Scientist: The target is bacterial large ribosomal subunit protein uL23: MRPVHEIIHRAVVTEKSVMERAHSRYAFEVASDASKPVIRQAVEDFFKVNVVSVRTIKVPEKKRRFGRYPGKKPVWKKAIVTLKEGQKIEMLEAE

The starting nanobody, numbered sequentially along its chain, is: EVQLVESGGGVVQPGGSLRLSCAASGFTYRLYWSYWYRQAAGIERELIASIFSPGATYYVDSVKGRFTISRDNSENTMYLQMNSLRAEDTGLYYCARRPFPIGPDARREEYWGQGTLVTVSS

Structure prediction before any mutation:
Amino acid sequence: MRPVHEIIHRAVVTEKSVMERAHSRYAFEVASDASKPVIRQAVEDFFKVNVVSVRTIKVPEKKRRFGRYPGKKPVWKKAIVTLKEGQKIEMLEAE
Amino acid sequence: EVQLVESGGGVVQPGGSLRLSCAASGFTYRLYWSYWYRQAAGIERELIASIFSPGATYYVDSVKGRFTISRDNSENTMYLQMNSLRAEDTGLYYCARRPFPIGPDARREEYWGQGTLVTVSS
């Protein structure tokens, strides 16, 4: 199995993603080739939580981050994981 | 100032065992990966094992079943237990830590030790 750091690249922190944490949903940037079962396992192992569902979305890379160079802009894969009711990833909220 | 200090390297015969330690000071992140890398002469540094706090572990195939990464209760010291050592395991062993990126300001913060030499020879 691949290392978790190759599967989960970062936590997404936007106004929308923070508001969705009240509904036990958390957003991550993940490897483009990671399947939903792989993402579920990585999040469960990484944060010691129970994941009830995973959604994935391909997100265009915004110009401000990497768009000042010529060529095709990279896309990235976003995973939205829903945790078992009552569970939180408090380490993400405190940090 | 973050410091990582490896210890435990030395000379050992094939089939032997060695335990490496990596002591950290000044590191305050709660979500992070810890890594062991090795570098043989003339070869690029390669990742061999990783451990995420609070405890998920991963190994490359060449060491799986022979090496074990672990950490102490305080999380200040990480270990690499190396069993069934082979000549090909000879190299300079580095520990590293990387905070888990949160938000758009994901920085490439990598903290490295100085390395400890492991020699497997008869």

Colleague: All the structures and binding outcomes here are computed, and none is measured.

Scientist: How does the binder fare with W33F+A56N+I102T?

Colleague: That combination is predicted to be harmful. In the starting binder, W33 in CDR1 rests against target H5 and F46, A56 in CDR2 grazes target D45, and I102 in CDR3 meets target A11, L92 and E95. The candidate has no reliable pose, and the blame cannot be divided among its substitutions.

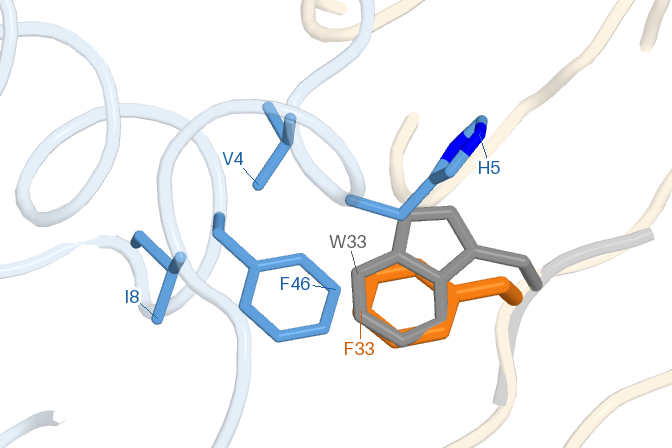
Binder W33F, with the old side chain gray and the new one orange, beside target V4, H5, I8 and F46 in blue. In every panel, a dashed line is a polar contact in that particular model; a bond that most other predictions lack is treated as absent in the text.

Scientist: What about R30K+Y35R, both in CDR1?

Colleague: It is predicted to be very harmful. Binder R30 only brushes target M91, A94 and E95, while binder Y35 lies against target H5. Lysine keeps the charge at 30, so trading an aromatic ring for a positive charge at 35 is the likelier cause, though neither substitution is isolated and the new contacts are uncertain.

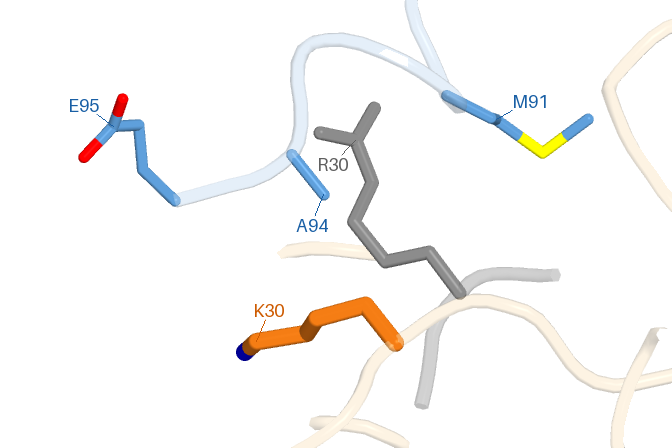
Binder R30K near target M91, A94 and E95.

Scientist: And W33L+P54Y?

Colleague: The pair is predicted to be harmful. Leucine removes the aromatic surface facing target H5 and F46, and tyrosine adds bulk where the CDR2 proline meets target K48. Either could spoil the fit, but there is no dependable structure to say which.

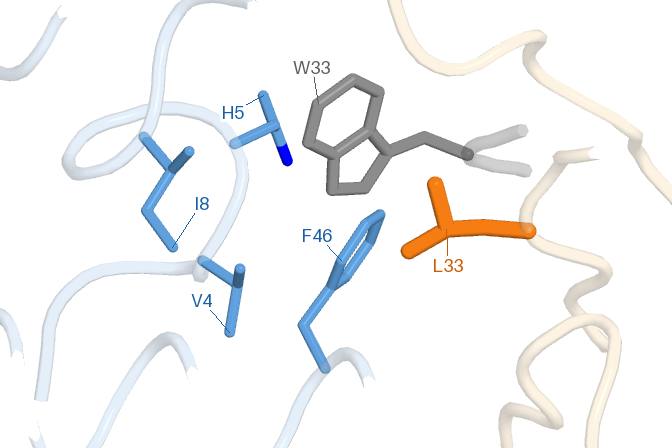
Binder W33L with target V4, H5, I8 and F46.

Scientist: What does Y58S do alone?

Colleague: It is predicted to be harmful. Binder Y58 in CDR2 sits against target P3, and aromatic rings often pair well with proline. The candidate's pose is unresolved, but serine is probably too small and polar to replace that surface.

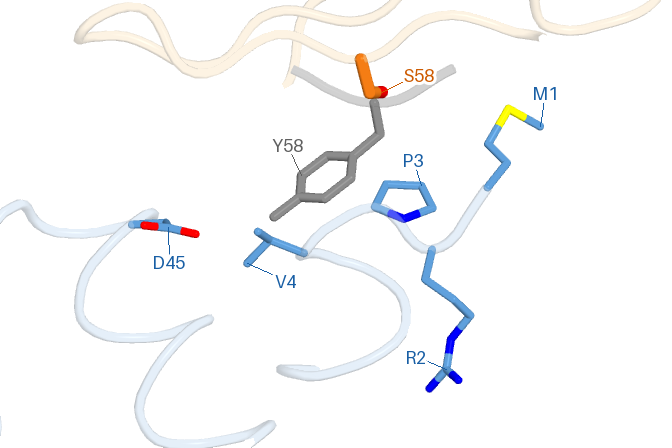
Binder Y58S near target M1, R2, P3, V4 and D45.

Scientist: How about P54G?

Colleague: This substitution is predicted to be helpful, and the candidate becomes the running best. The proline leans on target K48, whereas glycine only skims target F46, K48 and M91. Binder F100 also loses its contact with target F47, so the contacts don't explain the gain. Glycine may let the CDR2 backbone settle into a shape that proline forbids.

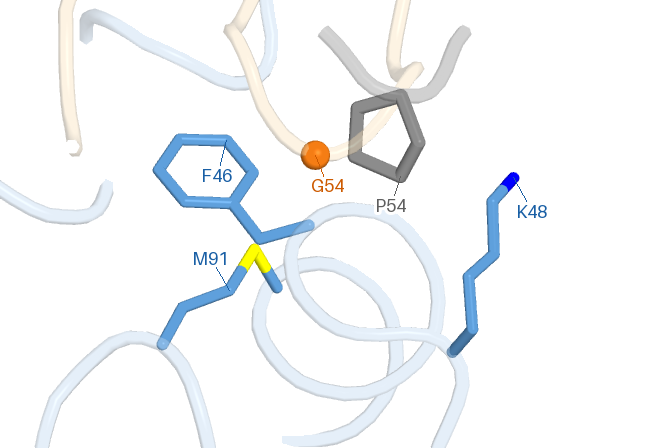
Binder P54G beside target F46, K48 and M91.

Scientist: With G54 carried forward, what comes of F100W+G103V?

Colleague: Together they are predicted to be very harmful. In CDR3, F100 nestles among target I8, R10, A11 and F46, and the backbone of G103 hydrogen-bonds to target R10 and the backbone of A11. No trustworthy pose emerges, but both substitutions add bulk, which may crowd the loop off this target strand.

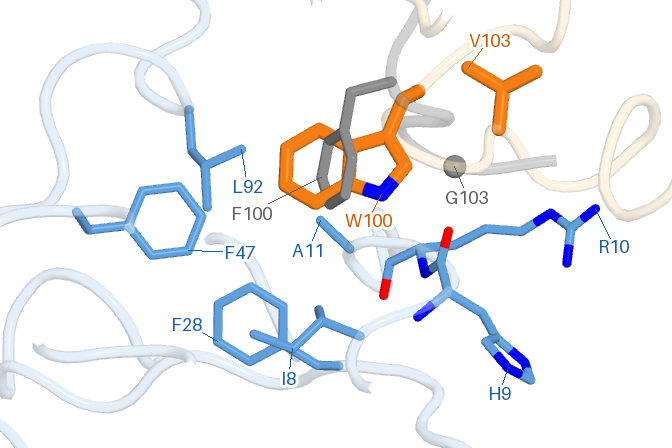
Binder F100W+G103V among target I8, R10, A11, F28, F47 and L92.

Scientist: What happens with L31W?

Colleague: The predicted effect is harmful. Binder L31 in CDR1 fits against the hydrophobic target residues M91 and L92. Tryptophan is hydrophobic too, so size or shape is the likely problem, although its placement is uncertain.

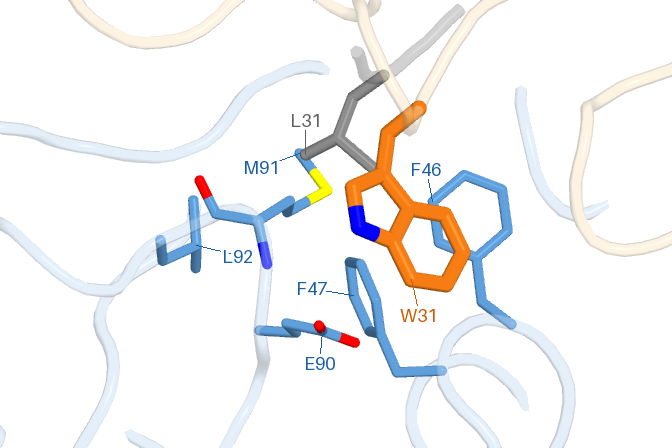
Binder L31W with target F46, F47, E90, M91 and L92.

Scientist: And next door, R30W?

Colleague: That is predicted to be very harmful. In the running best, R30 makes only glancing contact with target E95, which hardly explains so large an effect. The candidate cannot be placed reliably. Perhaps the rigid rings don't fit, or the positive charge is missed near the target's acidic tail.

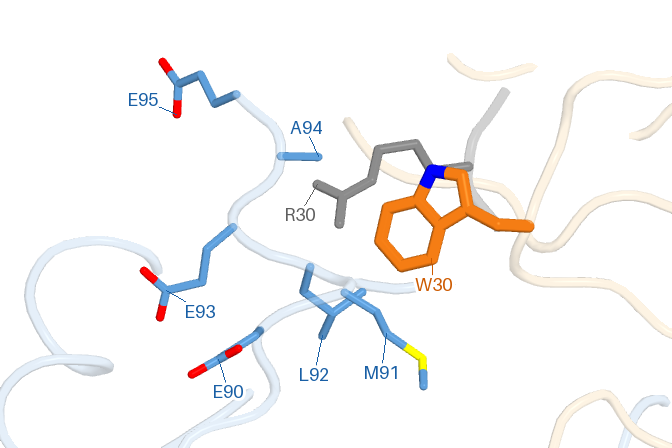
Binder R30W alongside target residues E90 through E95.

Scientist: How does Y58A+I102L compare?

Colleague: It is predicted to be harmful. Binder A58 contacts target M1 in place of P3, and L102 scarcely reaches target A11 and L92, which the isoleucine packs against. Binder G103 also loses its backbone hydrogen bond with target A11, suggesting that leucine's different branching shifts CDR3. Target H5 gains a hydrogen bond from binder Y35 and packing from binder R98, apparently too little to compensate.

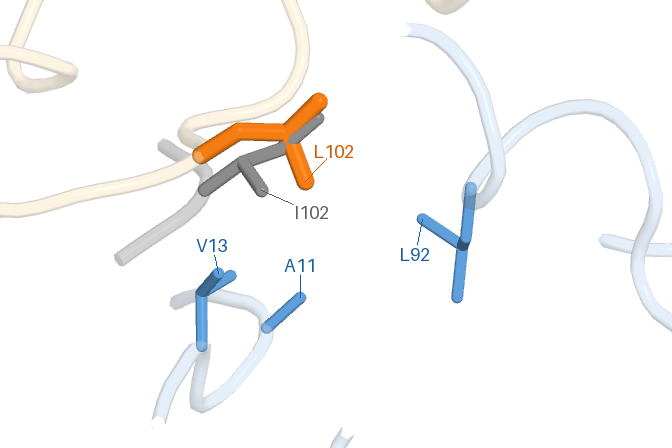
Binder I102L near target A11, V13 and L92.

Scientist: What about W33F+G54E+I102T?

Colleague: This set is predicted to be harmful. It shrinks the ring facing target V4, H5 and F46, puts a charged side chain at binder position 54, and brings a hydroxyl to the nonpolar contact with target A11 and L92. Without a credible pose, those effects can't be separated.

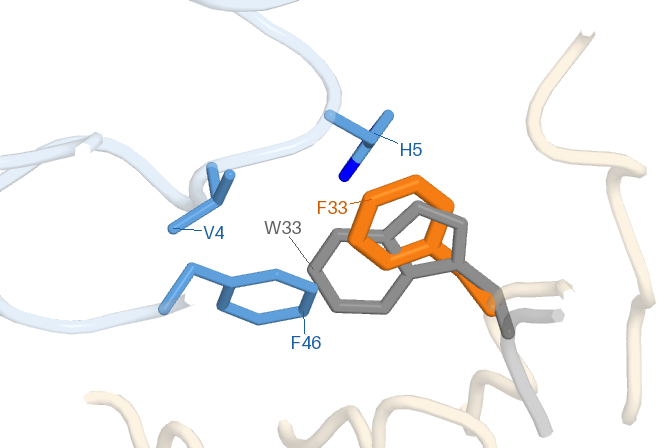
Binder W33F beside target V4, H5 and F46.

Scientist: And W33Y+F52T?

Colleague: The pair is predicted to be helpful and joins G54 in the running best. Binder Y33 keeps the tryptophan's contacts with target V4, H5 and F46 and adds a hydrogen bond to the backbone of target I8. In CDR2, T52 retains target F46 and exchanges F47 for V4. Binder L31, A56 and F100 gain packing against target F47, D45 and F28, respectively. The smaller side chains may let the whole surface seat more closely, but neither earns the credit alone.

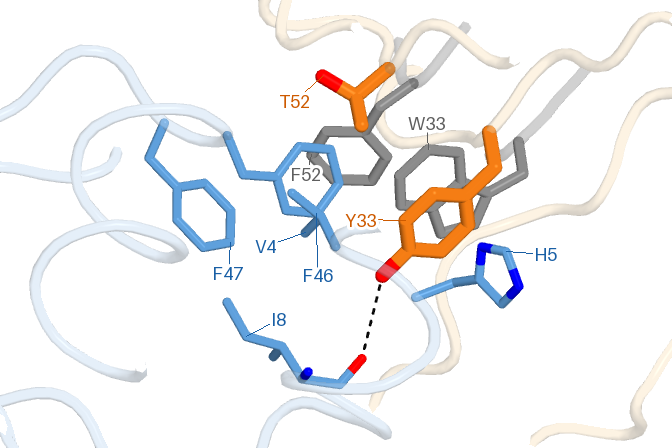
Binder W33Y+F52T with target V4, H5, I8, F46 and F47.

Scientist: On that background, what does L31R do?

Colleague: It is predicted to be very harmful. Binder L31 now occupies a hydrophobic patch formed by target F47, M91 and L92. The arginine's contacts are uncertain, but burying a charge there would probably be costly.

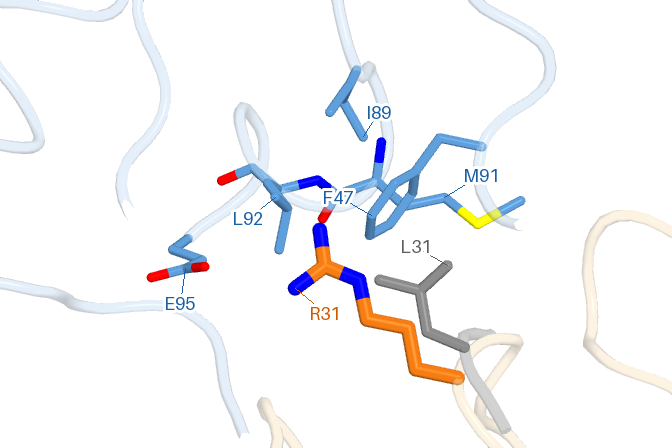
Binder L31R, laid onto the earlier design's pose, near target F47, I89, M91, L92 and E95.

Scientist: How about R30W+L31A+Y32V?

Colleague: Those CDR1 substitutions are predicted to be very harmful. In the running best, R30 lies along target M91, L31 fills the hydrophobic patch, and Y32 lightly touches target F46. The candidate has no well-defined pose. Alanine likely leaves the patch underfilled, and R30W alone fares badly on the earlier background.

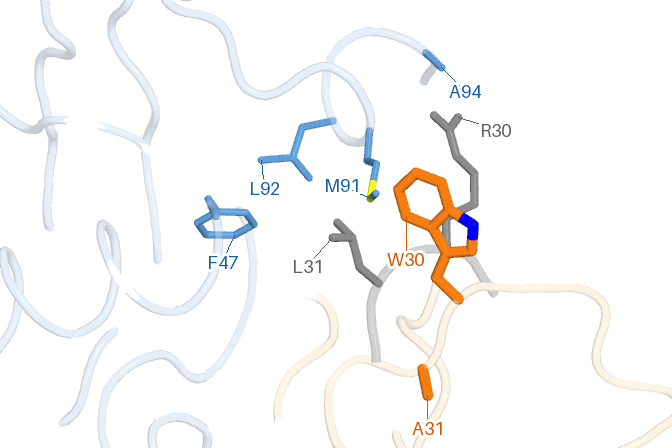
Binder R30W+L31A, overlaid on the earlier design's pose, with target F47, M91, L92 and A94.

Scientist: What is the effect of G103Y?

Colleague: Very harmful, by the prediction. Binder Y103 keeps the backbone hydrogen bond with target A11 but loses the one to target R10. Both candidates that replace this glycine do badly, suggesting that the loop needs its small size or flexibility to follow the strand.

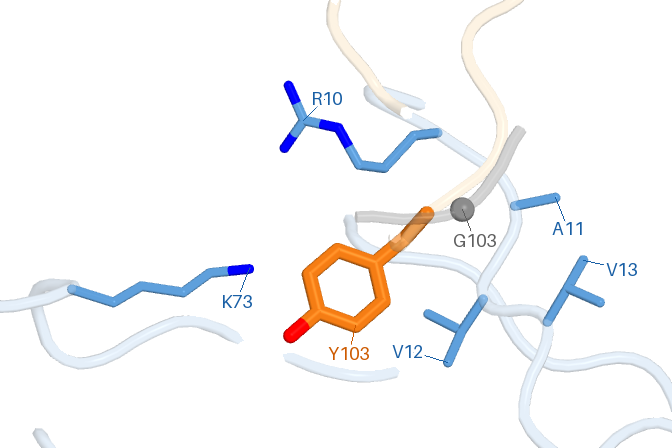
Binder G103Y beside target R10, A11, V12, V13 and K73.

Scientist: And I102V?

Colleague: It is predicted to be harmless but no real gain, so the running best keeps I102. Valine holds on to target A11 and gives up L92, which suggests that the latter contact is dispensable here. Unlike leucine, it preserves isoleucine's branching near the backbone, and unlike threonine, it is nonpolar.

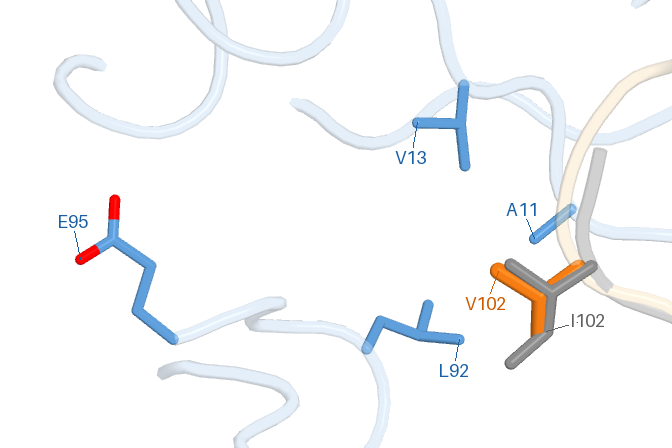
Binder I102V near target A11, V13, L92 and E95.

Scientist: What comes of R30L+Y33F+I102V?

Colleague: The combination is predicted to be helpful, and all three enter the running best. Binder L30 takes over the arginine's contact with target M91. Binder F33 still meets target V4, H5 and F46 but lacks the hydrogen bond to I8, so that bond appears inessential. Binder V102 again keeps only target A11. Pairing leucine with a nonpolar methionine is a plausible source of the gain, though no candidate isolates it.

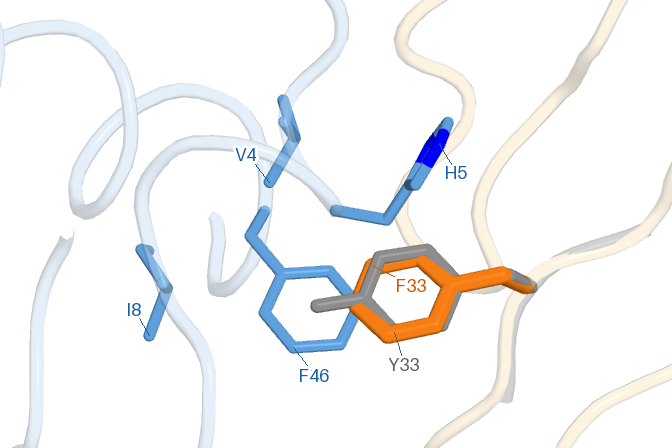
Binder Y33F with target V4, H5, I8 and F46.

Scientist: How does T52M fare from there?

Colleague: It is predicted to be very harmful. Methionine keeps the threonine's contacts with target V4 and F46 and adds D45. Binder G54 gains a backbone hydrogen bond with target F46, and binder Y35 and R98 form new contacts with target H5, while binder Y58 loses target P3. These changes don't readily explain so large a drop, though the longer side chain may shift how the binder sits.

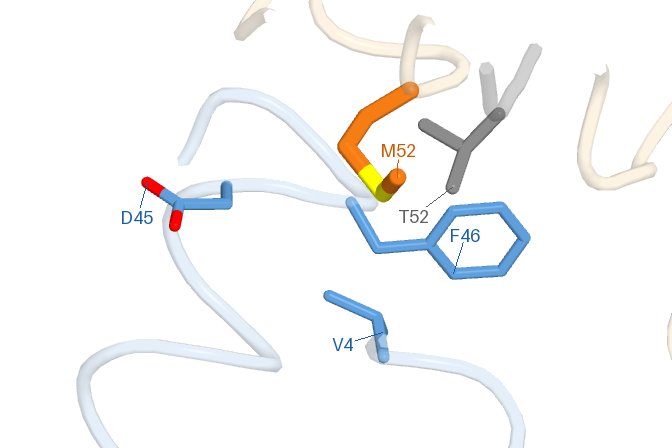
Binder T52M beside target V4, D45 and F46.

Scientist: What about Y32P+A56N+R98Q?

Colleague: That set is predicted to be very harmful. Binder A56 sits against target D45, while binder Y32 and, in CDR3, R98 just graze target F46 and H5, respectively. Proline could distort CDR1 and asparagine could crowd target D45, but no reliable pose is available to settle it.

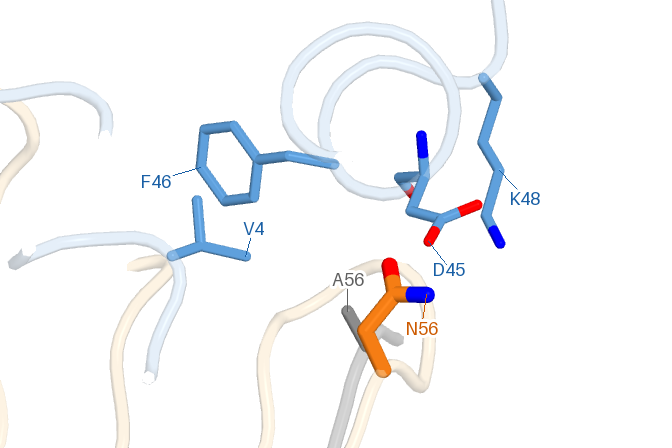
Binder A56N near target V4, D45, F46 and K48.

Scientist: Which design is best overall?

Colleague: The one carrying R30L+W33F+F52T+P54G+I102V relative to the start. It is predicted to be far better than the starting design, with a confidently modelled interface. Its sequence is: EVQLVESGGGVVQPGGSLRLSCAASGFTYLLYFSYWYRQAAGIERELIASITSGGATYYVDSVKGRFTISRDNSENTMYLQMNSLRAEDTGLYYCARRPFPVGPDARREEYWGQGTLVTVSS

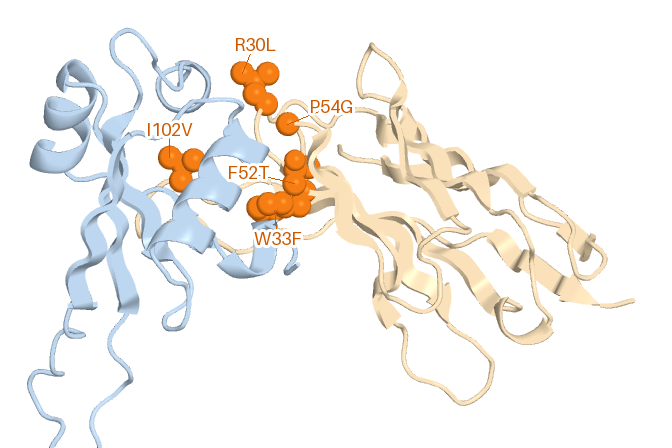
The whole final complex, with the target pale blue, the binder pale orange and the side chains that differ from the start as orange spheres.

Scientist: So what does this target want from a binder?

Colleague: The predictions favor closely fitted hydrophobic side chains, backed by main-chain hydrogen bonds. In CDR1, that means leucines at 30 and 31 for the patch around target M91, an aromatic ring at 33 against target V4, H5 and F46, and Y35 on target H5.

In CDR2, they favor small residues: T52 against target V4 and F46, G54 with its backbone hydrogen-bonded to target K48, and A56 by target D45. The larger Y58 covers target R2 and P3. In CDR3, F100 reaches a broad pocket including target I8, F28, F46 and F47, the backbones of P101 and G103 pair with target A11, and valine or isoleucine suits 102.

They disfavor tryptophan at binder positions 30 and 31, arginine at 31, methionine at 52, loss of the ring at 58, and bulk at 103.